# Side-chain swaps in a nanobody designed against FbpA

The target was FbpA, a small Fur-regulated basic protein. Its binding site was mostly helical, with a hydrophobic patch accompanied by tyrosines and by both acidic and basic side chains.

Target sequence: MSEEQATKEVKAALRRFSRHELEITAEQYIRYEELKGKLVKISESDIKLMTDNQLRKFIYERDFPDEKWIR

Starting nanobody (VHH) sequence: EVQLVESGGGLVQPGGSLRLSCAASGFTFYRRMTIGWVRRAPGKGEELVARIIVGDGDTYYADSVKGRFTISADISKNTAYLQMNSLRVEDTAVYYCARSLFPMDSISGFDIWGQGTLVTVSS

Predicted complex (target, then binder):
């Protein structure tokens, strides 16, 4: 699967996700990156304060850092 | 059509081995994708047995199966596997393969599920 096809599927999924799914996914990204030794400035408590679209942006731009999340 | 199809379940004696397969169709494995095995025993809830993040091969195992089960993925065959060794009666369950587009350790985060394959461990 090409990178372009993966970005389309990821965007579609993030647009479909419920608030709960967005929170779980963002939390997993924080844990995954910390386990890989990356510095993550956002905590799990910060997730509760973010809008749905802020969560989509956070998740998307970690997978595809050369692209911007567009609403 | 996007789907996961499990195979390899069956009846096996305690101490035996089985290898489960999870073949994907309608999509191909992606580096950040998680493939997980979830089991449901009769009268019990769901347990995440193992998961693999396809691109880097990072694995997680439930304590109940550590050292006995091995998850793997073959990108060229679009298939994930669960090698189950030293099987016990308490491993009896329906085993489901599931996928997330993201790194995922939570059952609620999987969006595509197979129909399940029954594993029975009995004398």
């Amino acid at each position: 699967m090409s990178e372009e096809q993966a970005t389309k599927e990821v965007k579609a999924a993030l647009r479909r996700f419920s608030r709960h799914e967005l929170e779980i996914t963002a939390e997993q990204y924080i844990r995954y990156e910390e386990l890989k030794g990356k510095l993550v400035k956002i905590s799990e408590s910060d997730i509760k304060l973010m809008t749905d679209n802020q969560l989509r942006k956070f998740i998307y731009e970690r997978d595809f850092p050369d692209e911007k999340w567009i609403r | 059509e996007v789907q996961l199809v499990e195979s390899g379940g069956g009846l096996v004696q305690p101490g035996g081995s089985l290898r489960l397969s999870c073949a994907a169709s309608g999509f191909t494995f992606y580096r950040r994708m998680t493939i997980g095995w979830v089991r449901r025993a009769p009268g019990k809830g769901e347990e995440l047995v193992a998961r693999i993040i396809v691109g880097d091969g990072d694995t997680y195992y439930a304590d109940s199966v550590k050292g006995r089960f091995t998850i793997s993925a073959d990108i060229s065959k679009n298939t994930a596997y669960l090698q189950m060794n030293s099987l016990r009666v308490e491993d009896t369950a329906v085993y489901y393969c599931a996928r997330s587009l993201f790194p995922m350790d939570s059952i609620s985060g999987f969006d595509i599920w197979g129909q399940g394959t029954l594993v029975t461990v009995s004398s």

All structures and binding effects described here were computed, not measured. Residues are numbered sequentially along each chain, without an antibody numbering scheme.

In the starting model, all three of the binder's recognition loops, CDR1, CDR2 and CDR3, touched the target. Each mutant was made from and compared with the reference, meaning the best design up to that point.

## R32N and S106I

The predicted verdict on R32N in CDR1 with S106I in CDR3 was a large improvement. The binder's Arg32 had formed a salt bridge with target Asp63, but also sat near the like charge of target Lys38. Asn32 instead hydrogen-bonded to target Tyr29 and Asp63, and binder Phe102 gained contact with Asp63. Binder Ser106 had only grazed target Gln28, and Ile106 made similarly faint contact with Gln28 and Ile24.

A neutral amide may have relieved repulsion while keeping polar contacts, although neither swap was tested alone. Both were carried forward in the new reference.

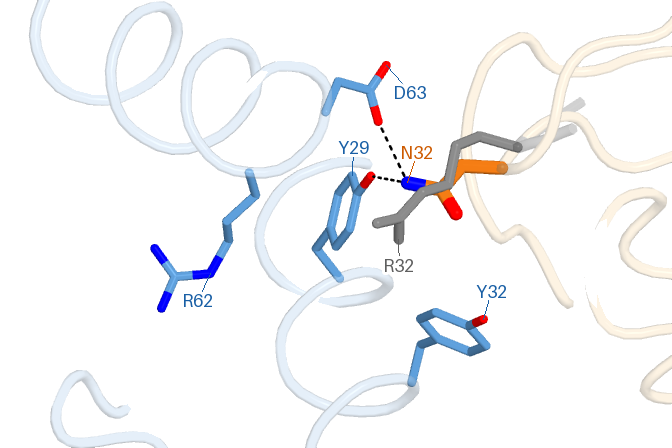
R32N, with the old side chain in gray, the new one in orange, and target Tyr29, Tyr32, Arg62 and Asp63 in blue. The close-ups each come from a single predicted structure, whose polar contacts are dashed; the discussion ignores those that don't recur across predictions.

## L101P

Given L101P in CDR3, the model expected greatly diminished binding. Binder Leu101 had rested against target Glu9 and Val10, whereas the proline met Phe17. Target Arg16 gained a salt bridge with binder Asp111 but also lay close to the positive binder Arg99. Proline restricts the backbone, so it may have reshaped the loop as well as removing useful packing. The reference was kept.

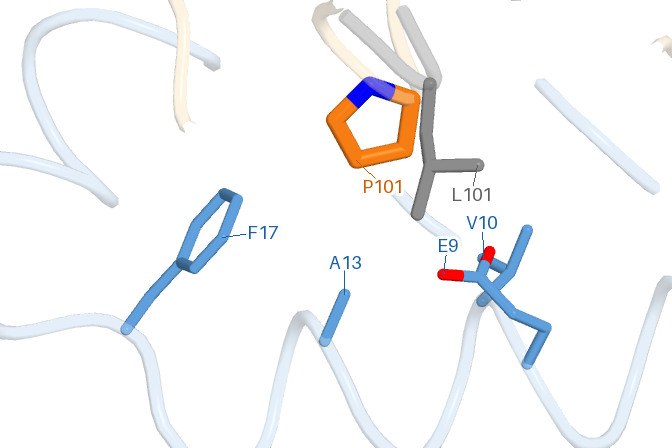
L101P beside target Glu9, Val10, Ala13 and Phe17.

## N32Y and P103L

Predicted affinity after N32Y in CDR1 and P103L in CDR3 stood below that of the reference. The binder's new tyrosine lay against target Asp63 and Phe64 and hydrogen-bonded to the Asp63 backbone, but lacked the asparagine's bond to target Tyr29. Binder Leu103 kept the proline's contacts with target Tyr29 and Tyr32, adding Gln28 and a backbone hydrogen bond to Tyr29.

Elsewhere, binder Arg31 lost its hydrogen bond to the target Asp63 backbone, and binder Asp56 lost its salt bridge to target Lys36. This mutant alone could not show which swap was responsible, and neither was retained.

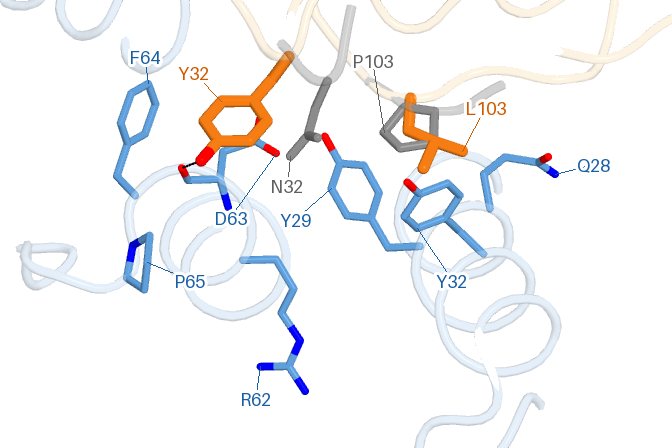
N32Y and P103L among target Gln28, Tyr29, Tyr32, Asp63 and Phe64.

## F27H

The computed effect of F27H on binding was neutral. In CDR1, Phe27 had only brushed target Met1 and Glu9. Histidine settled more closely against Glu9, and binder Asp111 paired with target Arg16. These additions brought no clear benefit, so Phe27 stayed.

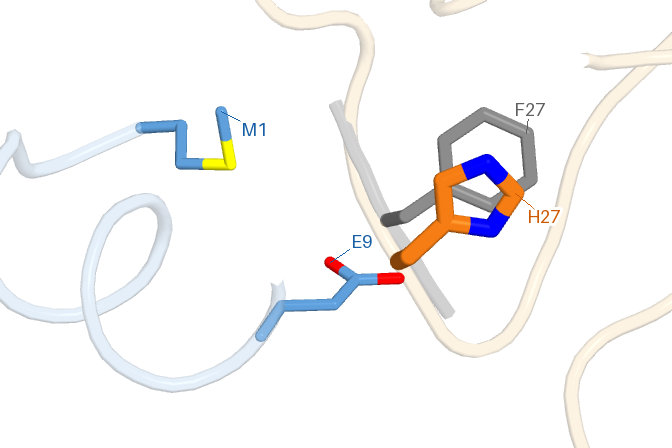
F27H near target Met1 and Glu9.

## P103L

The mutant carrying P103L alone was predicted to bind about as strongly as the reference. Leucine preserved the packing against target Tyr29 and Tyr32 and added a backbone hydrogen bond to Tyr29. Losses may have offset the gains, since the salt bridges from binder Asp56 to target Lys36 and from binder Arg99 to target Glu9 both disappeared.

The swap was not adopted. Its neutrality suggested that N32Y, alone or in combination, had caused the earlier double mutant's decline.

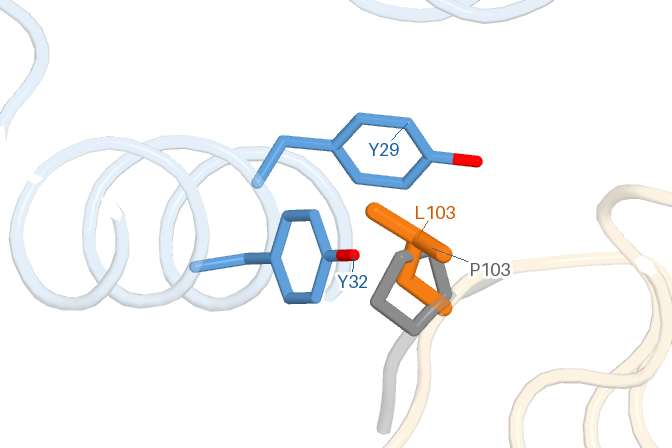
P103L against target Tyr29 and Tyr32.

## D105I

Within CDR3, D105I left the binder's modelled affinity essentially unchanged. Asp105 had made a salt bridge with target Arg31 and a backbone hydrogen bond to target Gln28. Isoleucine gave up the bridge but kept the hydrogen bond, which needed no polar side chain. The charge pair therefore seemed dispensable, and the reference remained in place.

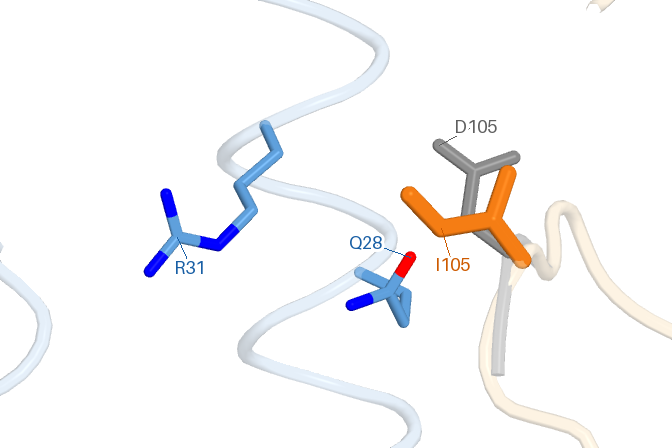
D105I with target Gln28 and Arg31.

## L101P and D105I

Combining L101P and D105I amounted to a large predicted setback. The model could not place this mutant reliably, so the fate of the old contacts with target Glu9, Val10, Gln28 and Arg31 was unknown. The single mutants pointed to the proline as the likely cause. The pair was discarded.

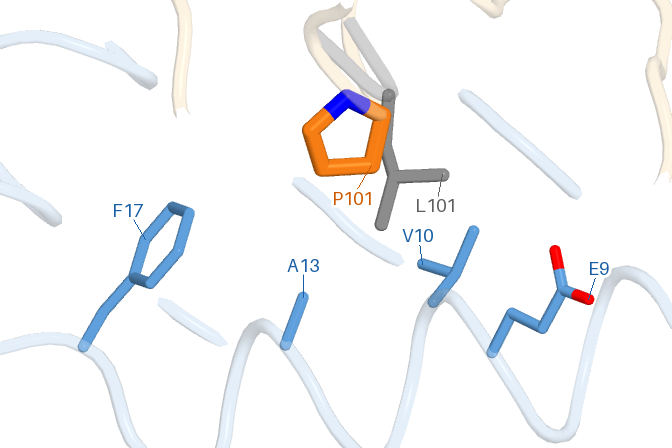
L101P shown with target Glu9, Val10, Ala13 and Phe17.

## D56I

With D56I in CDR2, binding was expected to be much weaker. Binder Asp56 had hydrogen-bonded to target Tyr32 and formed a salt bridge with target Lys36. Isoleucine could make neither interaction and simply leaned on Tyr32. Nonpolar contact was apparently a poor substitute for a carboxylate serving both partners, and Asp56 was kept.

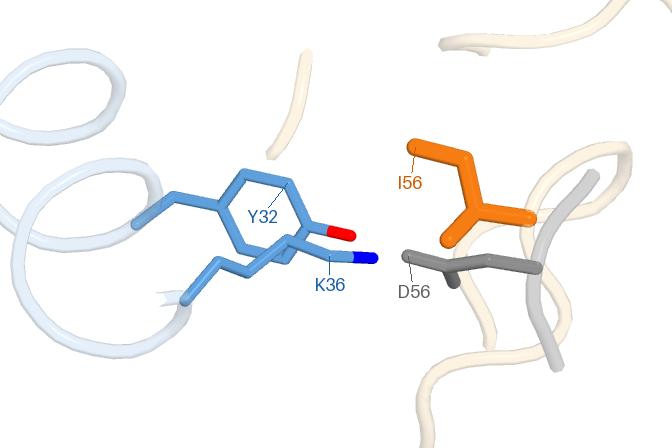
D56I next to target Tyr32 and Lys36.

## R99Y and D105S

After the CDR3 swaps R99Y and D105S, computed affinity fell far below that of the reference. Both removed charges that had formed salt bridges, from binder Arg99 to target Glu9 and from binder Asp105 to target Arg31. No trustworthy arrangement of the complex emerged to explain the result. The earlier tolerance of D105I made R99Y the stronger suspect, though serine need not behave like isoleucine. Neither swap went forward.

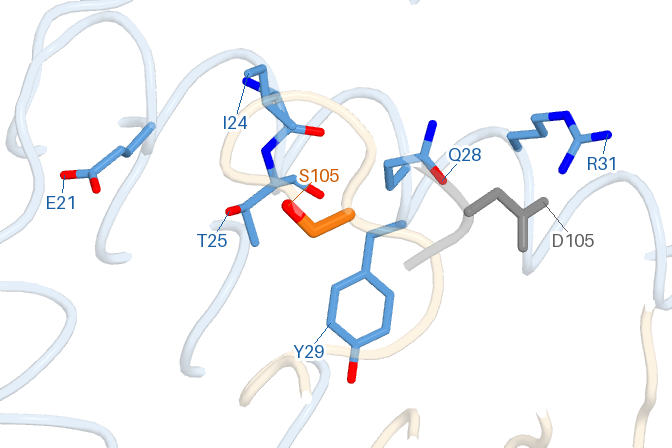
D105S, with the mutant laid onto the reference's pose, near target Ile24, Thr25, Gln28 and Arg31.

## P103A

P103A had a negative effect on predicted binding. The binder's proline had touched both target Tyr29 and Tyr32, but alanine reached only Tyr29. Binder Met104 also lost contact with target Ile24, and binder Asn32 lost its hydrogen bond to Tyr29. Since leucine had been tolerated, a methyl group was probably too small to span the two rings. Pro103 stayed.

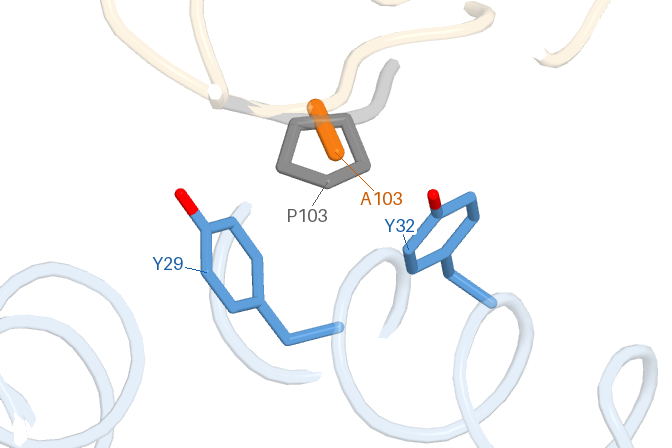
P103A beside target Tyr29 and Tyr32.

## R99N and F102L

The mutant with R99N and F102L, both in CDR3, was predicted to bind far less strongly than the reference. Binder Phe102 had nestled among target Val10, Leu14, Phe17, Thr25, Tyr29, Ile59 and Asp63, while binder Arg99 had paired with target Glu9.

The mutant's placement was too uncertain for new contacts to be read. Leucine may have underfilled the largely hydrophobic pocket, and asparagine could not supply a salt bridge, but their effects could not be separated. Both were dropped.

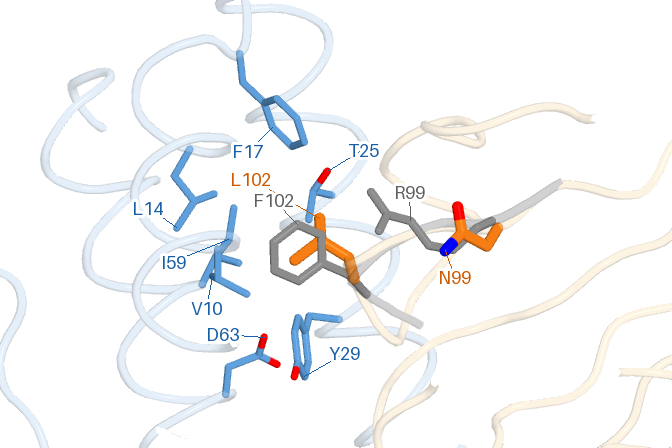
F102L and R99N, with the mutant laid onto the reference's pose, among target Val10, Leu14, Phe17, Tyr29 and Ile59.

## P103V

P103V did not appreciably alter the binder's computed affinity. Valine maintained contact with target Tyr29 and Tyr32 and added a backbone hydrogen bond to Tyr29. The surrounding losses matched those seen with alanine, which supported the idea that reaching both tyrosines mattered more. With no advantage predicted, the reference kept its proline.

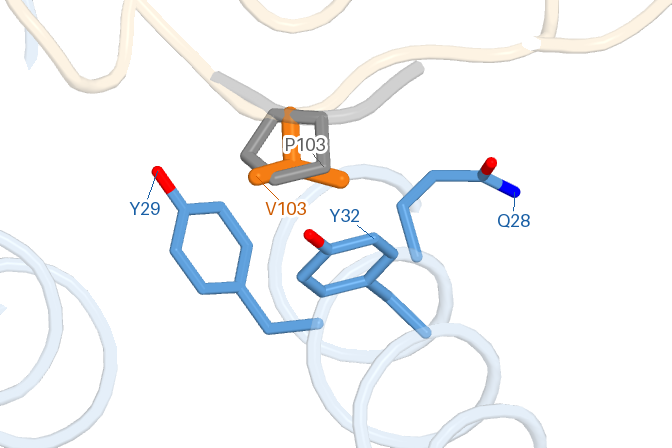
P103V with target Gln28, Tyr29 and Tyr32.

## I106L

In the prediction, I106L came out as a neutral change. Binder Ile106 had skimmed target Ile24 and Gln28. Leucine sat more firmly against Gln28, while binder Met104 lost its contact with Ile24, plausibly an even trade. Ile106 was retained.

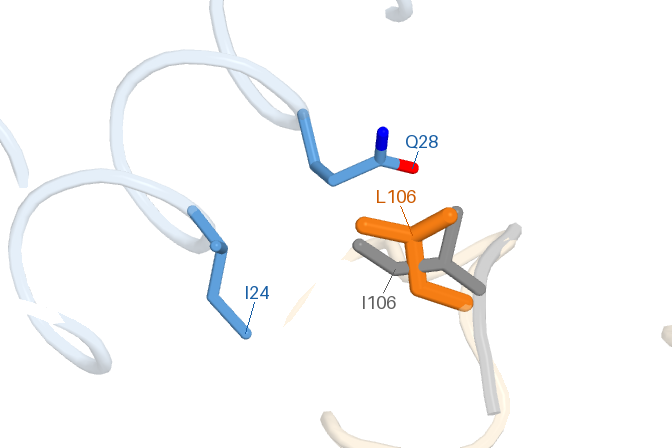
I106L near target Ile24 and Gln28.

## Y30K

Given Y30K in CDR1, the model expected improved binding. Binder Tyr30 had lain against target Glu3, Ala6 and Phe64. Lysine kept the Ala6 contact, reached Val10 and formed a salt bridge with target Asp63, while binder Asn32 gained packing against target Tyr29.

Lysine probably suited this mixed surface because its hydrocarbon stem could cover nonpolar residues while its charged tip met the acid. This mutant became the reference, carrying Y30K alongside R32N and S106I.

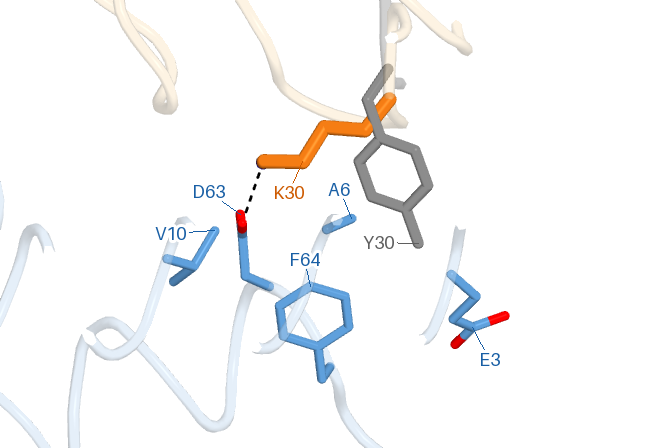
Y30K among target Glu3, Ala6, Val10, Asp63 and Phe64.

## G26N and D56Y

Modelled affinity after G26N in CDR1 and D56Y in CDR2 stood far below that of the new reference. Binder position 26 had no persistent target contact before or after. Binder Tyr56 only grazed target Tyr32, lacking the aspartate's hydrogen bond to it and salt bridge to target Lys36. Binder Arg31 also lost its bond to the target Asp63 backbone.

The resemblance to D56I suggested that losing the carboxylate was again costly, although G26N could have affected loop shape. Neither swap was kept.

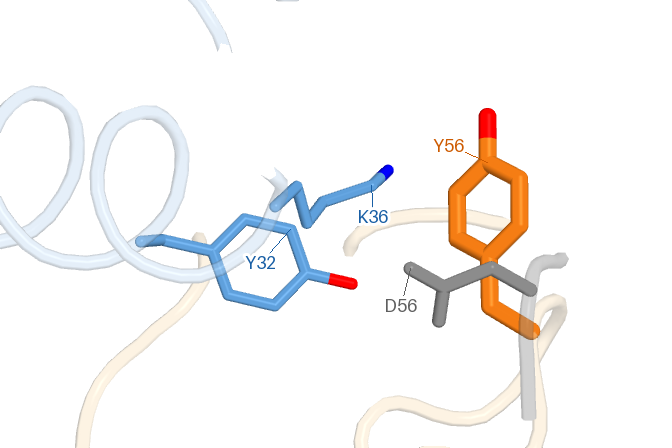
D56Y beside target Tyr32 and Lys36.

## P103K

The predicted effect of P103K on binding was negative. Like leucine and valine, lysine preserved the proline's contacts with target Tyr29 and Tyr32 and added the backbone hydrogen bond, so local contacts did not explain the decline.

Farther away, binder Lys30 lost both its packing against target Val10 and its salt bridge to Asp63, and binder Thr28 left target Met1. The added positive charge may have disturbed how CDR1 was seated. The swap was rejected.

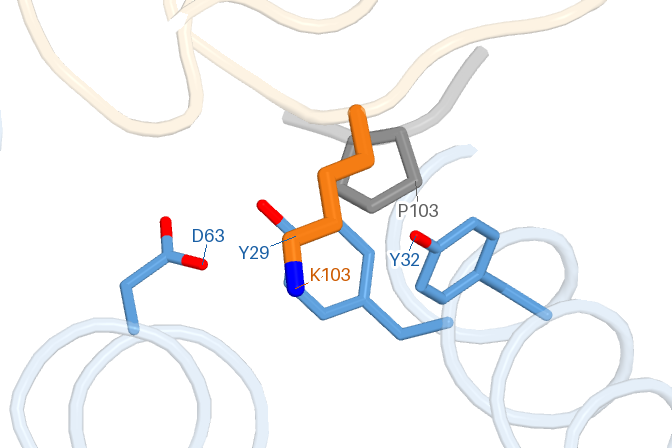
P103K with target Tyr29, Tyr32 and Asp63.

## The resulting design

The best design overall carried Y30K, R32N and S106I. It was predicted to bind far better than the starting nanobody, and its interface was modelled with confidence.

Final sequence: EVQLVESGGGLVQPGGSLRLSCAASGFTFKRNMTIGWVRRAPGKGEELVARIIVGDGDTYYADSVKGRFTISADISKNTAYLQMNSLRVEDTAVYYCARSLFPMDIISGFDIWGQGTLVTVSS

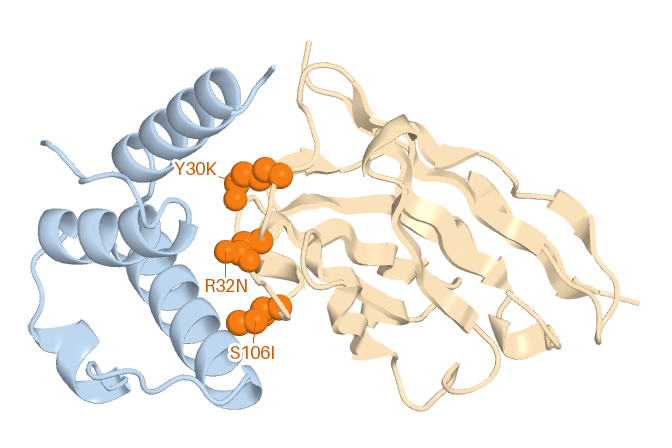
The whole final complex, with the target in pale blue, the binder in pale orange, and side chains that differ from the start as orange spheres.

## What FbpA wants from a binder

The predictions favored a hydrophobic center in CDR3, with binder Phe102 in the pocket around target Leu14, Phe17 and Ile59, and binder Leu101 and Arg99 meeting target Glu9. The case for Phe102 and Arg99 rested on contacts and double mutants, so it was less direct. Binder position 103 did best with a nonpolar side chain able to reach target Tyr29 and Tyr32, whether proline, valine or leucine.

Around that center, the predictions favored matched polar groups. In CDR2, this meant Asp56 facing target Tyr32 and Lys36. In CDR1, it meant Lys30 pairing with target Asp63 and a small, neutral Asn32 bonding to target Tyr29, although the asparagine's gain was seen only together with S106I. Binder positions 27, 105 and 106 each tolerated a single swap without benefit.

The changes to avoid, according to the model, were proline at binder position 101, hydrophobic or aromatic replacements for Asp56, alanine or lysine at 103, and probably a bulky ring at 32.